Target, the LpdD-like chaperone-like domain-containing protein from Peptococcaceae: MAKSSTIQLATGSGRFRISLLLYDTGSGLHGFLVGGDKPHVGGVVLALPRPSLSGHGVGVDCYITPVPGHKDTEVARPLAEKLARVLNQVVVISAGIHLEKLSPDELVQVEEGCDSLAVQALAALRSS

Starting binder, a nanobody: EVQLVESGGGLVQAGGSLRLSCVASGIIIKGNILAWYRQPPGNERDWVATIDGDKTFYADSVKGRFTVSRDNAKNTLYLQMNSLEPEDTATYYCWDIENNIWGQGTLVTVSS

Predicted complex (target, then binder):
């Protein structure tokens, strides 16, 4: 009997702290990626797994609905894509990271944080 | 038969170095997300490092001292451990996250 579960993860500190809340339905993931100075809703990424076009493994098609003027879905897309590919499950991420006024170095920190969250999420979901 | 087999563990003095190997058979690890975990005596299994493509990620406790790498030609994952401390004593496991396969572990003991 499949069990639904909630996983809460965070990385970074201060205004660069980002958090990921995942709800595992057993057949797909709902996620909320929030952080920065003012968490909000900046867009949605839907990642759909499929057989890879090369014939090796799992590919992913992403469908993105950004809030105009926000880049939150650009940060969330690699995270959603990786989760969908590795788990071979549908993933949807609602993203709301306040990214305005970020220097290039700070944006890299946020991107690295999201990569770290993806890896942490996979480890948590596989170990449970 | 699919296996991950760790080797390279042993007894080392504090400040020393070891390189662990994890050889895969029955699967190709190129492109996979692979990790090292460790289980200190009497404790839970802790994350150490992960490699995903060209990106590497490290637990704070090992950052700057440990390096994870992959040799695709040898189908092998490595963990270079430098500046070892007694707190690094544990059984080290490799994990292919994509195939959800664990190795059987290799014991590292760091003496003071």
């Amino acid at each position: 009997m499949a069990k639904s579960s909630t996983i809460q993860l965070a990385t970074g500190s201060g205004r660069f702290r980002i958090s990921l809340l995942l709800y595992d339905t057993g057949s797909g993931l709902h996620g909320f990626l929030v952080g920065g100075d003012k968490p909000h809703v900046g867009g949605v990424v839907l990642a759909l797994p499929r057989p890879s076009l090369s014939g090796h493994g799992v590919g992913v098609d992403c469908y993105i609905t950004p809030v105009p003027g926000h880049k939150d879905t650009e940060v969330a897309r690699p995270l959603a894509e990786k989760l969908a590919r590795v788990l071979n499950q549908v993933v949807v991420i609602s993203a709301g990271i306040h990214l305005e006024k970020l220097s290039p170095d700070e944006l890299v920190q946020v991107e690295e944080g999201c990569d770290s969250l993806a890896v942490q999420a996979l480890a948590a979901l596989r170990s449970s | 038969e699919v296996q991950l087999v760790e080797s390279g563990g042993g007894l080392v003095q504090a400040g020393g170095s070891l390189r662990l190997s994890c050889v895969a058979s029955g699967i190709i690890i190129k492109g996979n997300i692979l990790a090292w975990y460790r289980q200190p005596p009497g404790n839970e299994r802790d994350w150490v490092a992960t490699i995903d493509g060209d990106k590497t990620f490290y637990a704070d406790s090992v950052k700057g001292r440990f390096t994870v790498s992959r040799d695709n030609a040898k189908n092998t994952l490595y963990l270079q451990m430098n500046s070892l401390e007694p707190e690094d004593t544990a059984t080290y496991y490799c994990w292919d996250i994509e195939n959800n396969i664990w190795g059987q572990g290799t014991l590292v003991t760091v003496s003071s």

The site is a helical surface of the target. It has a nonpolar patch formed by V86, V119, L122 and A123, basic side chains at K82, R85 and R126, acidic ones at E111, E112 and D115, and polar ones at S116, Q120 and S127. Residues are numbered sequentially along each chain, without an antibody numbering scheme. All structures and binding effects here come from computation rather than measurement.

Each mutant is made from the parent sequence, meaning the best design so far, and compared with it. Replacements are always in the nanobody.

We begin with N to L at position 32 in CDR1 and E to D at position 98 in CDR3. N32 has no steady target contact, while E98 forms a salt bridge with the target's R85. The predicted binding outlook is negative, and the parent sequence stays. The mutant has no reliable pose to inspect. D keeps the charge but is one carbon shorter, so it may struggle to reach R85.

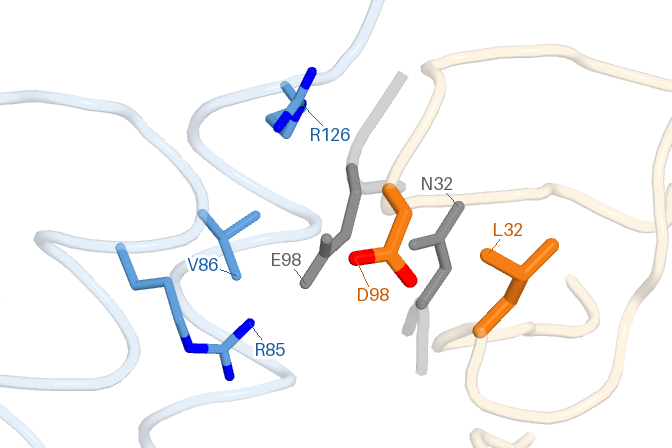
E to D at 98 and N to L at 32 near target R85, V86 and R126, with old side chains gray, new ones orange and target residues blue. Here and below, any dashes link polar atoms that lie close in one sampled model; some don't hold up in repeat predictions, and the text doesn't count them.

Next come F to Y at position 57 in CDR2 and I to T at position 97 in CDR3. F57 rests against the target's D115, S116 and V119, and I97 lies against L122 with a backbone hydrogen bond to R126. For this mutant, predicted affinity declines sharply, and no convincing complex emerges. Both replacements bring a hydroxyl into a nonpolar contact, which may be costly without a hydrogen-bonding partner.

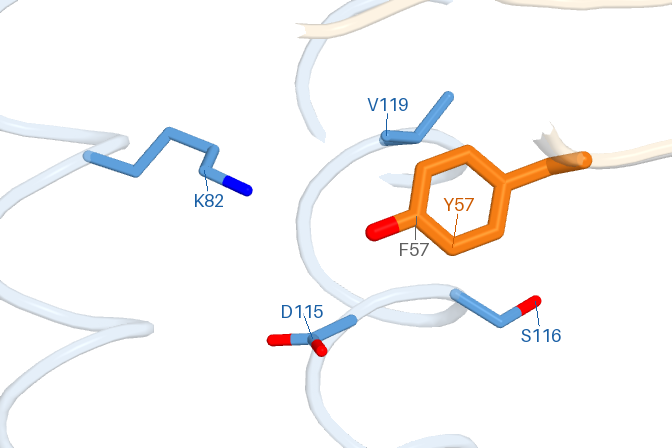
F to Y at 57, laid onto the parent's pose beside target D115, S116 and V119.

In CDR2, we try T to H at position 50 and D to K at position 52. T50 touches the target's V119, and D52 pairs with its K82. Relative to the parent sequence, this mutant is predicted to bind far worse. Its placement is uncertain, but the charge reversal is a natural suspect, since a lysine at 52 would repel K82.

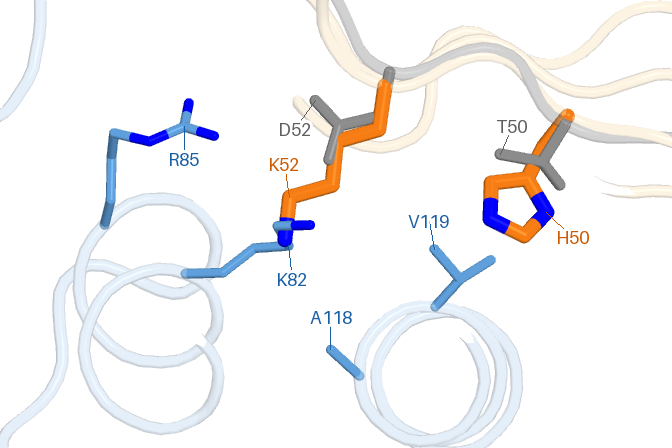
T to H at 50 and D to K at 52, laid onto the parent's pose near target K82 and V119.

Now take T to Y at position 50 and N to Y at position 100, where the old residues touch the target's V119 and R126, respectively. Our model suggests that recognition of the target is about the same, so the parent sequence stays. Y50 spans V119, Q120 and A123, Y100 lies along R126 and hydrogen-bonds to its backbone, and the binder's I33 reaches V119. The extra contacts bring no evident net benefit.

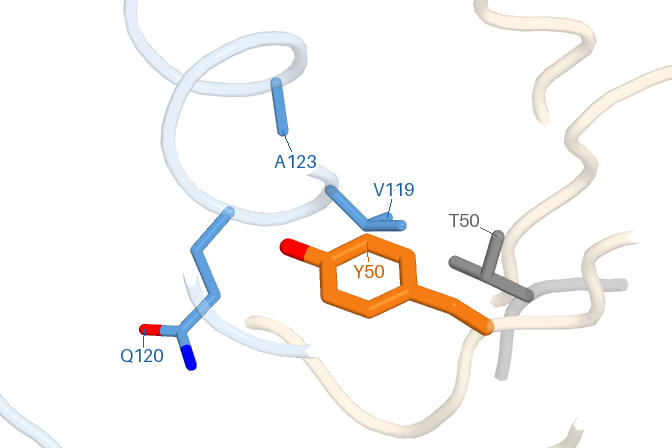
T to Y at 50 with target V119, Q120 and A123.

Another mutant has I to L at position 33 and E to V at position 98. I33 lies against the target's K82, and E98 pairs with R85. The computed effect is roughly neutral for binding, and neither replacement is kept. L33 still meets K82, while V98 only grazes R126. The binder's K55 loses its salt bridge to D115 and F57 leaves S116, but W47 gains S116 and W95 gains L122. New packing may offset the lost charge pairs, so the bridge to R85 seems dispensable in this setting.

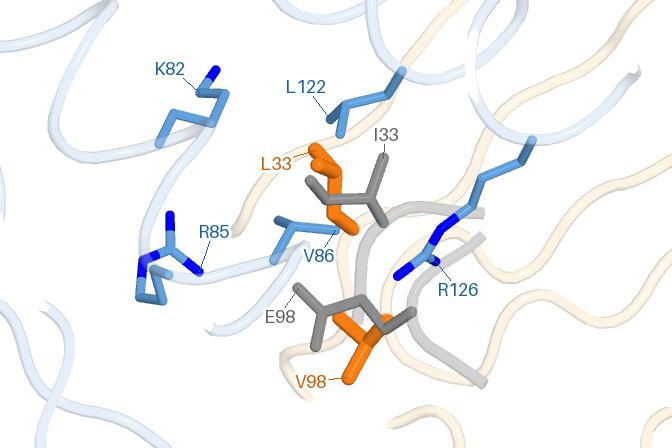
I to L at 33 and E to V at 98 among target K82, R85, L122 and R126.

Consider T to D at position 50 with F to M at position 57. Both old residues touch the target's V119, and F57 also covers D115 and S116. The predicted outlook is neutral, leaving the parent sequence unchanged. D50 still meets V119, M57 shifts to E112, and the binder's K55 no longer packs against D115. A flexible, nonpolar methionine may be a passable substitute for the ring.

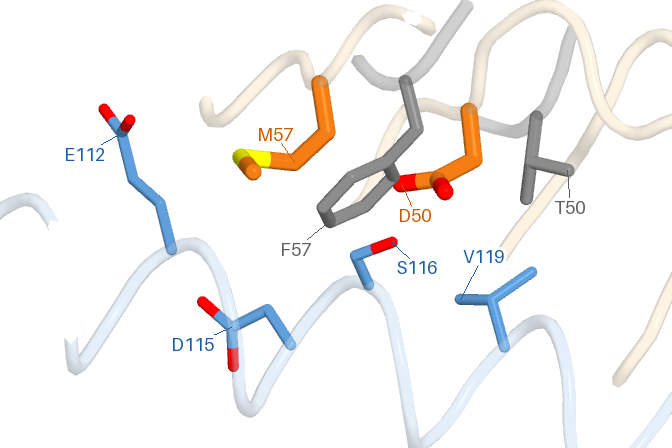
F to M at 57 and T to D at 50 near target E112, S116 and V119.

We then pair D to A at position 52 with E to D at position 98. The old residues form salt bridges with the target's K82 and R85, respectively. Predicted affinity declines for this mutant, and its pose is unresolved. Removing one acid and shortening the other may weaken both links at once.

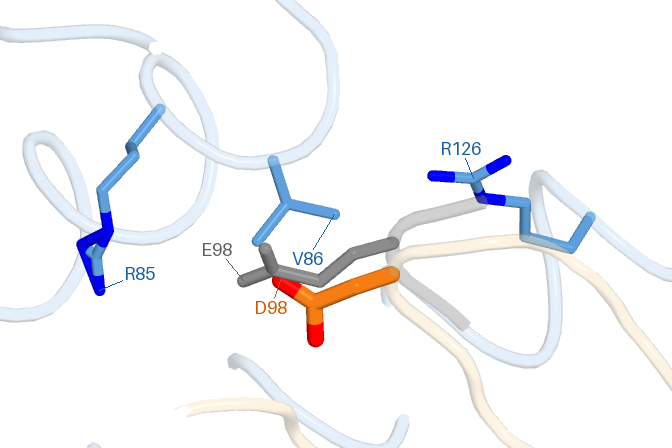
E to D at 98 with target R85, V86 and R126.

The next replacements are T to F at position 50 and G to D at position 53. T50 touches the target's V119, while G53 has no stable contact. Relative to the parent sequence, this mutant is predicted to bind better, and it becomes the new parent. F50 covers V119, Q120 and A123, and the binder's I33 also reaches V119. D53 finds no steady partner. Burying the nonpolar patch is a plausible reason, but Y50 made similar contacts without a gain, so the missing hydroxyl or the accompanying replacements may matter too.

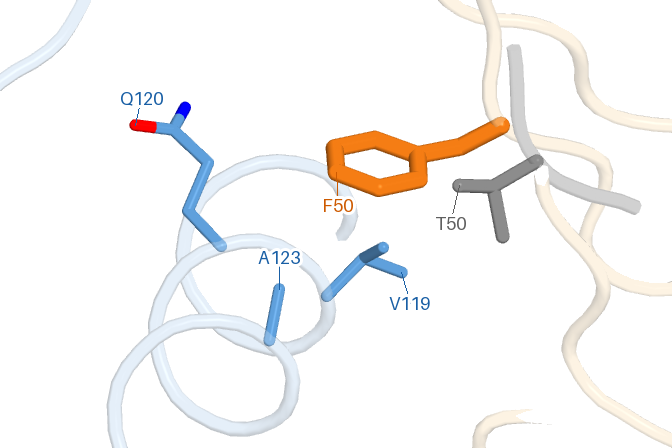
T to F at 50 with target V119, Q120 and A123.

In CDR3, we make N to E at position 99 and N to E at position 100. N99 has no lasting target contact, and N100 lies against the target's R126. Our model suggests that the pair enhances recognition, and both join the parent sequence. E100 keeps the packing and adds a salt bridge to R126, while the binder's I97 picks up A123. The new charge pair is the likeliest explanation, although E99, which has no steady contact, could contribute from a distance.

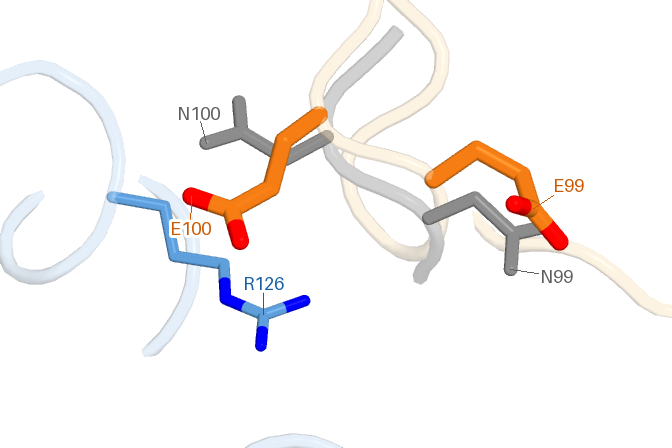
N to E at 100 and at 99 beside target R126.

Now come D to Y at position 52 and E to W at position 100. D52 pairs with the target's K82 and by this point touches V119, while E100 pairs with R126. The computed effect is strongly unfavorable for binding. Y52 contacts K82, D115 and V119, and W100 lies on R126 with a hydrogen bond to its backbone. The binder's E98 gains a bridge to K82, and F50 loses Q120. The rings apparently cannot make up for the salt bridges they displace.

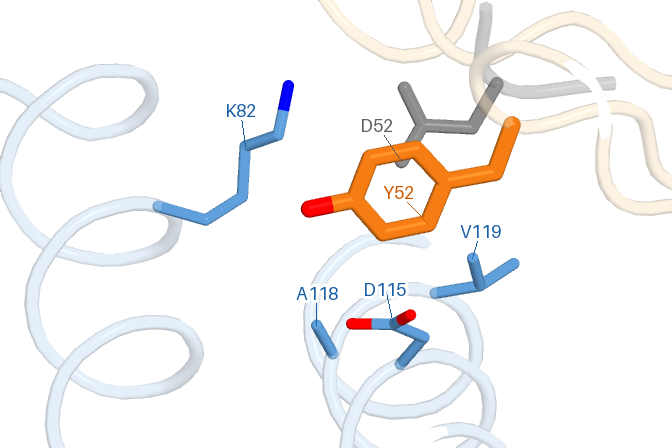
D to Y at 52 with target K82, D115 and V119.

We combine I to T at position 28 with E to D at position 98. I28 has no steady target contact. E98 now bridges to the target's R85, touches V86 and makes a backbone hydrogen bond to R126. The predicted outlook is negative. T28 stays clear of the target, and the binder's D52 loses V119. D98 retains the V86 and R126 contacts but loses the bridge, which fits the idea that it is too short. Since the V98 mutant tolerated that loss, an unpaired charge may be part of the cost.

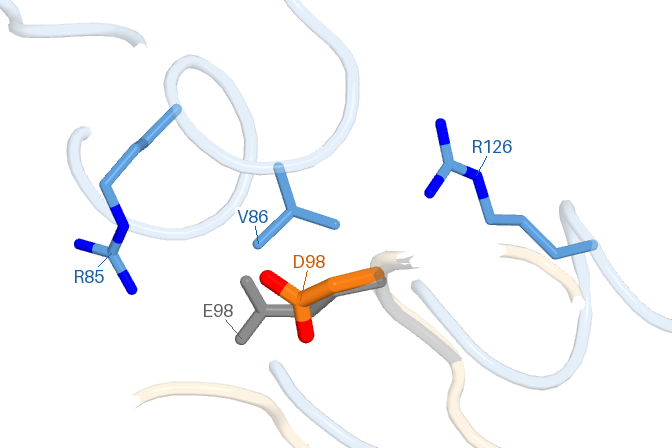
E to D at 98 with target R85, V86 and R126.

Back in CDR2, we try D to S at position 52 and K to R at position 55. D52 pairs with the target's K82 and touches V119, while K55 packs and pairs with D115. For this mutant, predicted affinity improves, and it becomes the parent sequence. S52 hydrogen-bonds to K82, and the binder's D53, acquired earlier, takes over the salt bridge. R55 keeps the bridge to D115 and extends to E112. Arginine's broad charged tip probably suits this acidic patch, while D53 may be what makes the acid at 52 expendable.

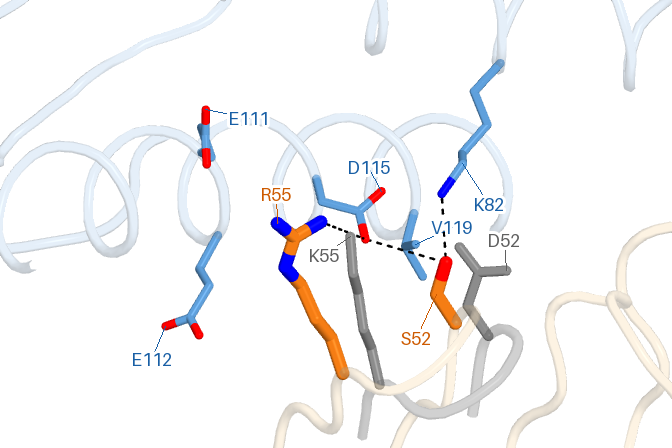
K to R at 55 and D to S at 52 with target K82, E112 and D115.

Next are R to Y at position 55 and W to V at position 95. R55 engages the target's E112 and D115, and W95 covers A123, R126 and S127. Relative to the parent sequence, this mutant is expected to bind much worse. It yields no dependable pose. Losing a charge pair and a large packing surface together could explain this, but their shares are unknown.

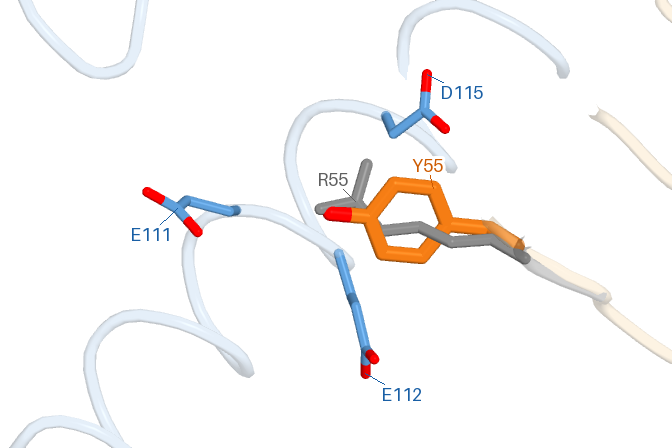
R to Y at 55, laid onto the parent's pose near target E111, E112 and D115.

Another mutant has F to Y at position 50 and F to I at position 57. F50 covers the target's V119, Q120 and A123, and F57 now rests on D115 and S116. Our model suggests that these replacements hinder recognition. Y50 loses Q120 and I57 touches only S116, although the binder's R55 gains a bridge to E112. Reduced packing along the helix may outweigh that gain.

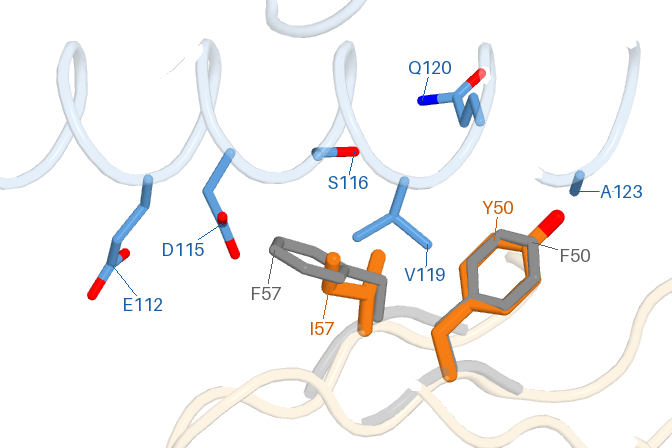
F to Y at 50 and F to I at 57 along target D115, S116, V119, Q120 and A123.

Take R to K at position 55 with E to L at position 100. R55 touches the target's E112 and pairs with D115, and E100 pairs with R126. The computed effect is unfavorable for binding. K55 keeps its bridge but loses the packing on E112 and D115, while L100 touches R126 without a charge to offer. Each replacement removes an interaction gained earlier, so either could be responsible.

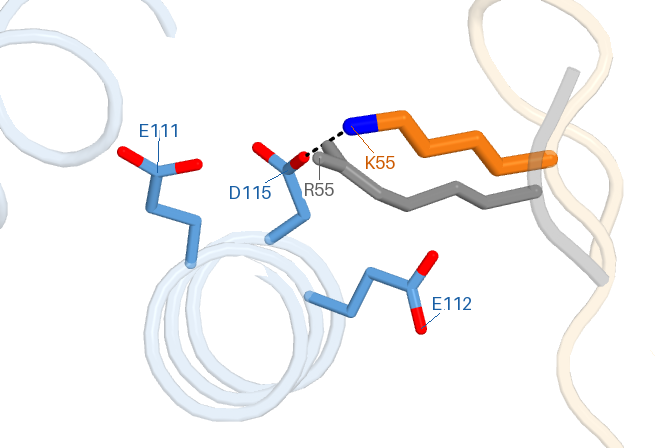
R to K at 55 with target E111, E112 and D115.

We also test I to V at position 33 and R to L at position 55. I33 touches the target's K82 and V119, and R55 lies against E112 and bridges to D115. The predicted outlook is negative. The shorter V33 reaches only V119, and L55 touches both acids but forms no bridge. This suggests that shape alone is insufficient at 55, though the lost K82 contact may also count.

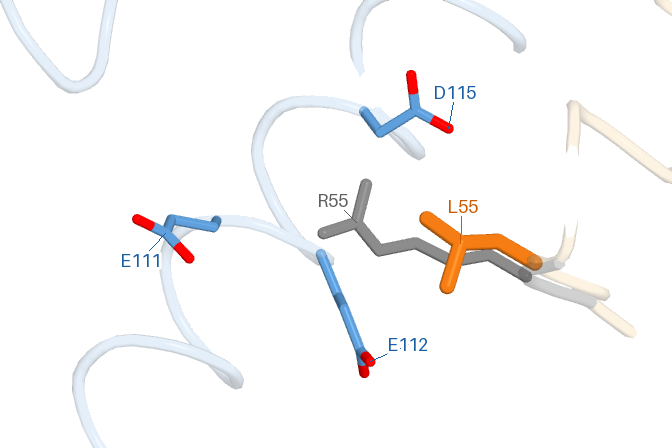
R to L at 55 with target E111, E112 and D115.

Then come F to N at position 57 and I to D at position 97. F57 rests on the target's D115 and S116, and I97 packs against L122 with its backbone bonded to R126. Predicted affinity falls steeply for this mutant, which has no trustworthy pose. Both replacements shrink a nonpolar side chain into a polar one, and a charge against L122 is likely to be costly.

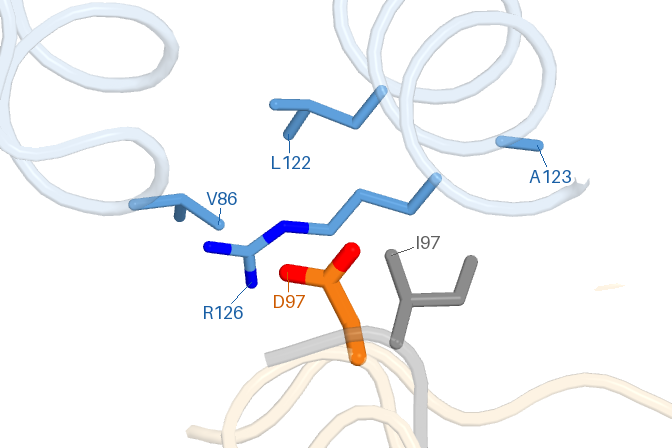
I to D at 97, laid onto the parent's pose near target V86, L122, A123 and R126.

Now we pair F to N at position 57 with E to D at position 100. F57 covers the target's D115 and S116, and E100 bridges to R126. Relative to the parent sequence, this mutant is predicted to bind far worse. N57 merely brushes E112 and S116, and D100 touches R126 without bridging. The binder's F50 trades Q120 and A123 for S116, W95 loses S127, and R55 gains a bridge to E111. The nanobody seems to shift along the helix when these two contacts weaken.

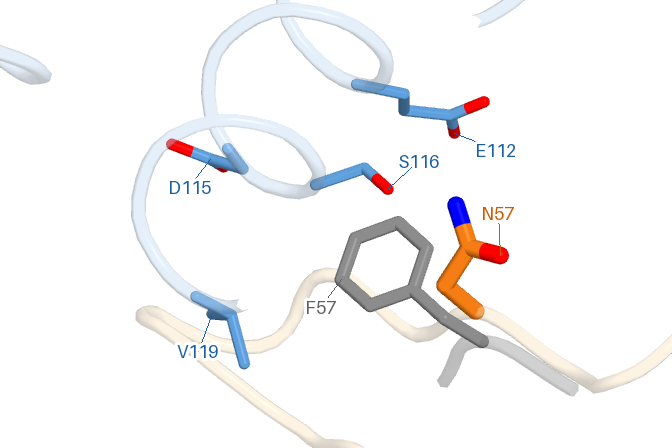
F to N at 57 with target E112, D115, S116 and V119.

The best design overall carries F50, S52, D53, R55, E99 and E100. It is predicted to bind far better than the starting nanobody, with moderate confidence in the modelled interface.

Final sequence: EVQLVESGGGLVQAGGSLRLSCVASGIIIKGNILAWYRQPPGNERDWVAFISDDRTFYADSVKGRFTVSRDNAKNTLYLQMNSLEPEDTATYYCWDIEEEIWGQGTLVTVSS

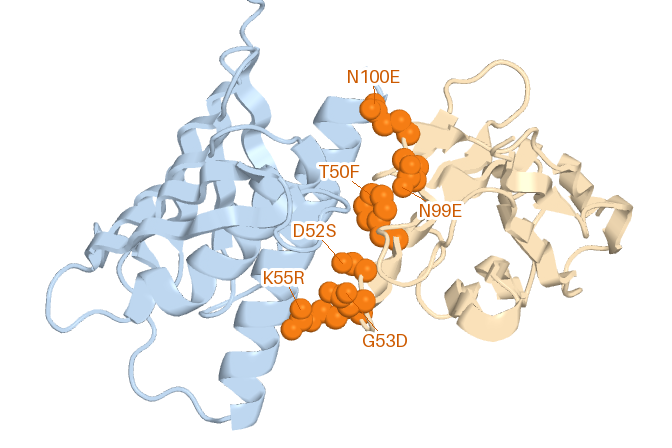
The final complex, with the target pale blue, the binder pale orange and side chains that differ from the start as orange spheres.

For this target, the predictions favor a nonpolar core bordered by matched charges, bearing in mind that every replacement was tested in a pair. In the core, they favor the binder's F50 over the target's V119, Q120 and A123, I33 against K82 and V119, and F57 against D115 and S116. They also favor keeping W95 on A123, R126 and S127, and I97 on L122.

Around that core, the target's K82 is served by a small hydrogen-bonding residue at binder position 52 and an acid at 53, even though that acid lies close to the like-charged D115. The target's E112 and D115 suit an arginine at 55, while R85 and R126 suit glutamates at 98 and 100. The predictions argue against shortening those glutamates to aspartate, placing a positive or bulky residue at 52, removing the charge at 55, shrinking W95, or putting polar side chains at 57 and 97.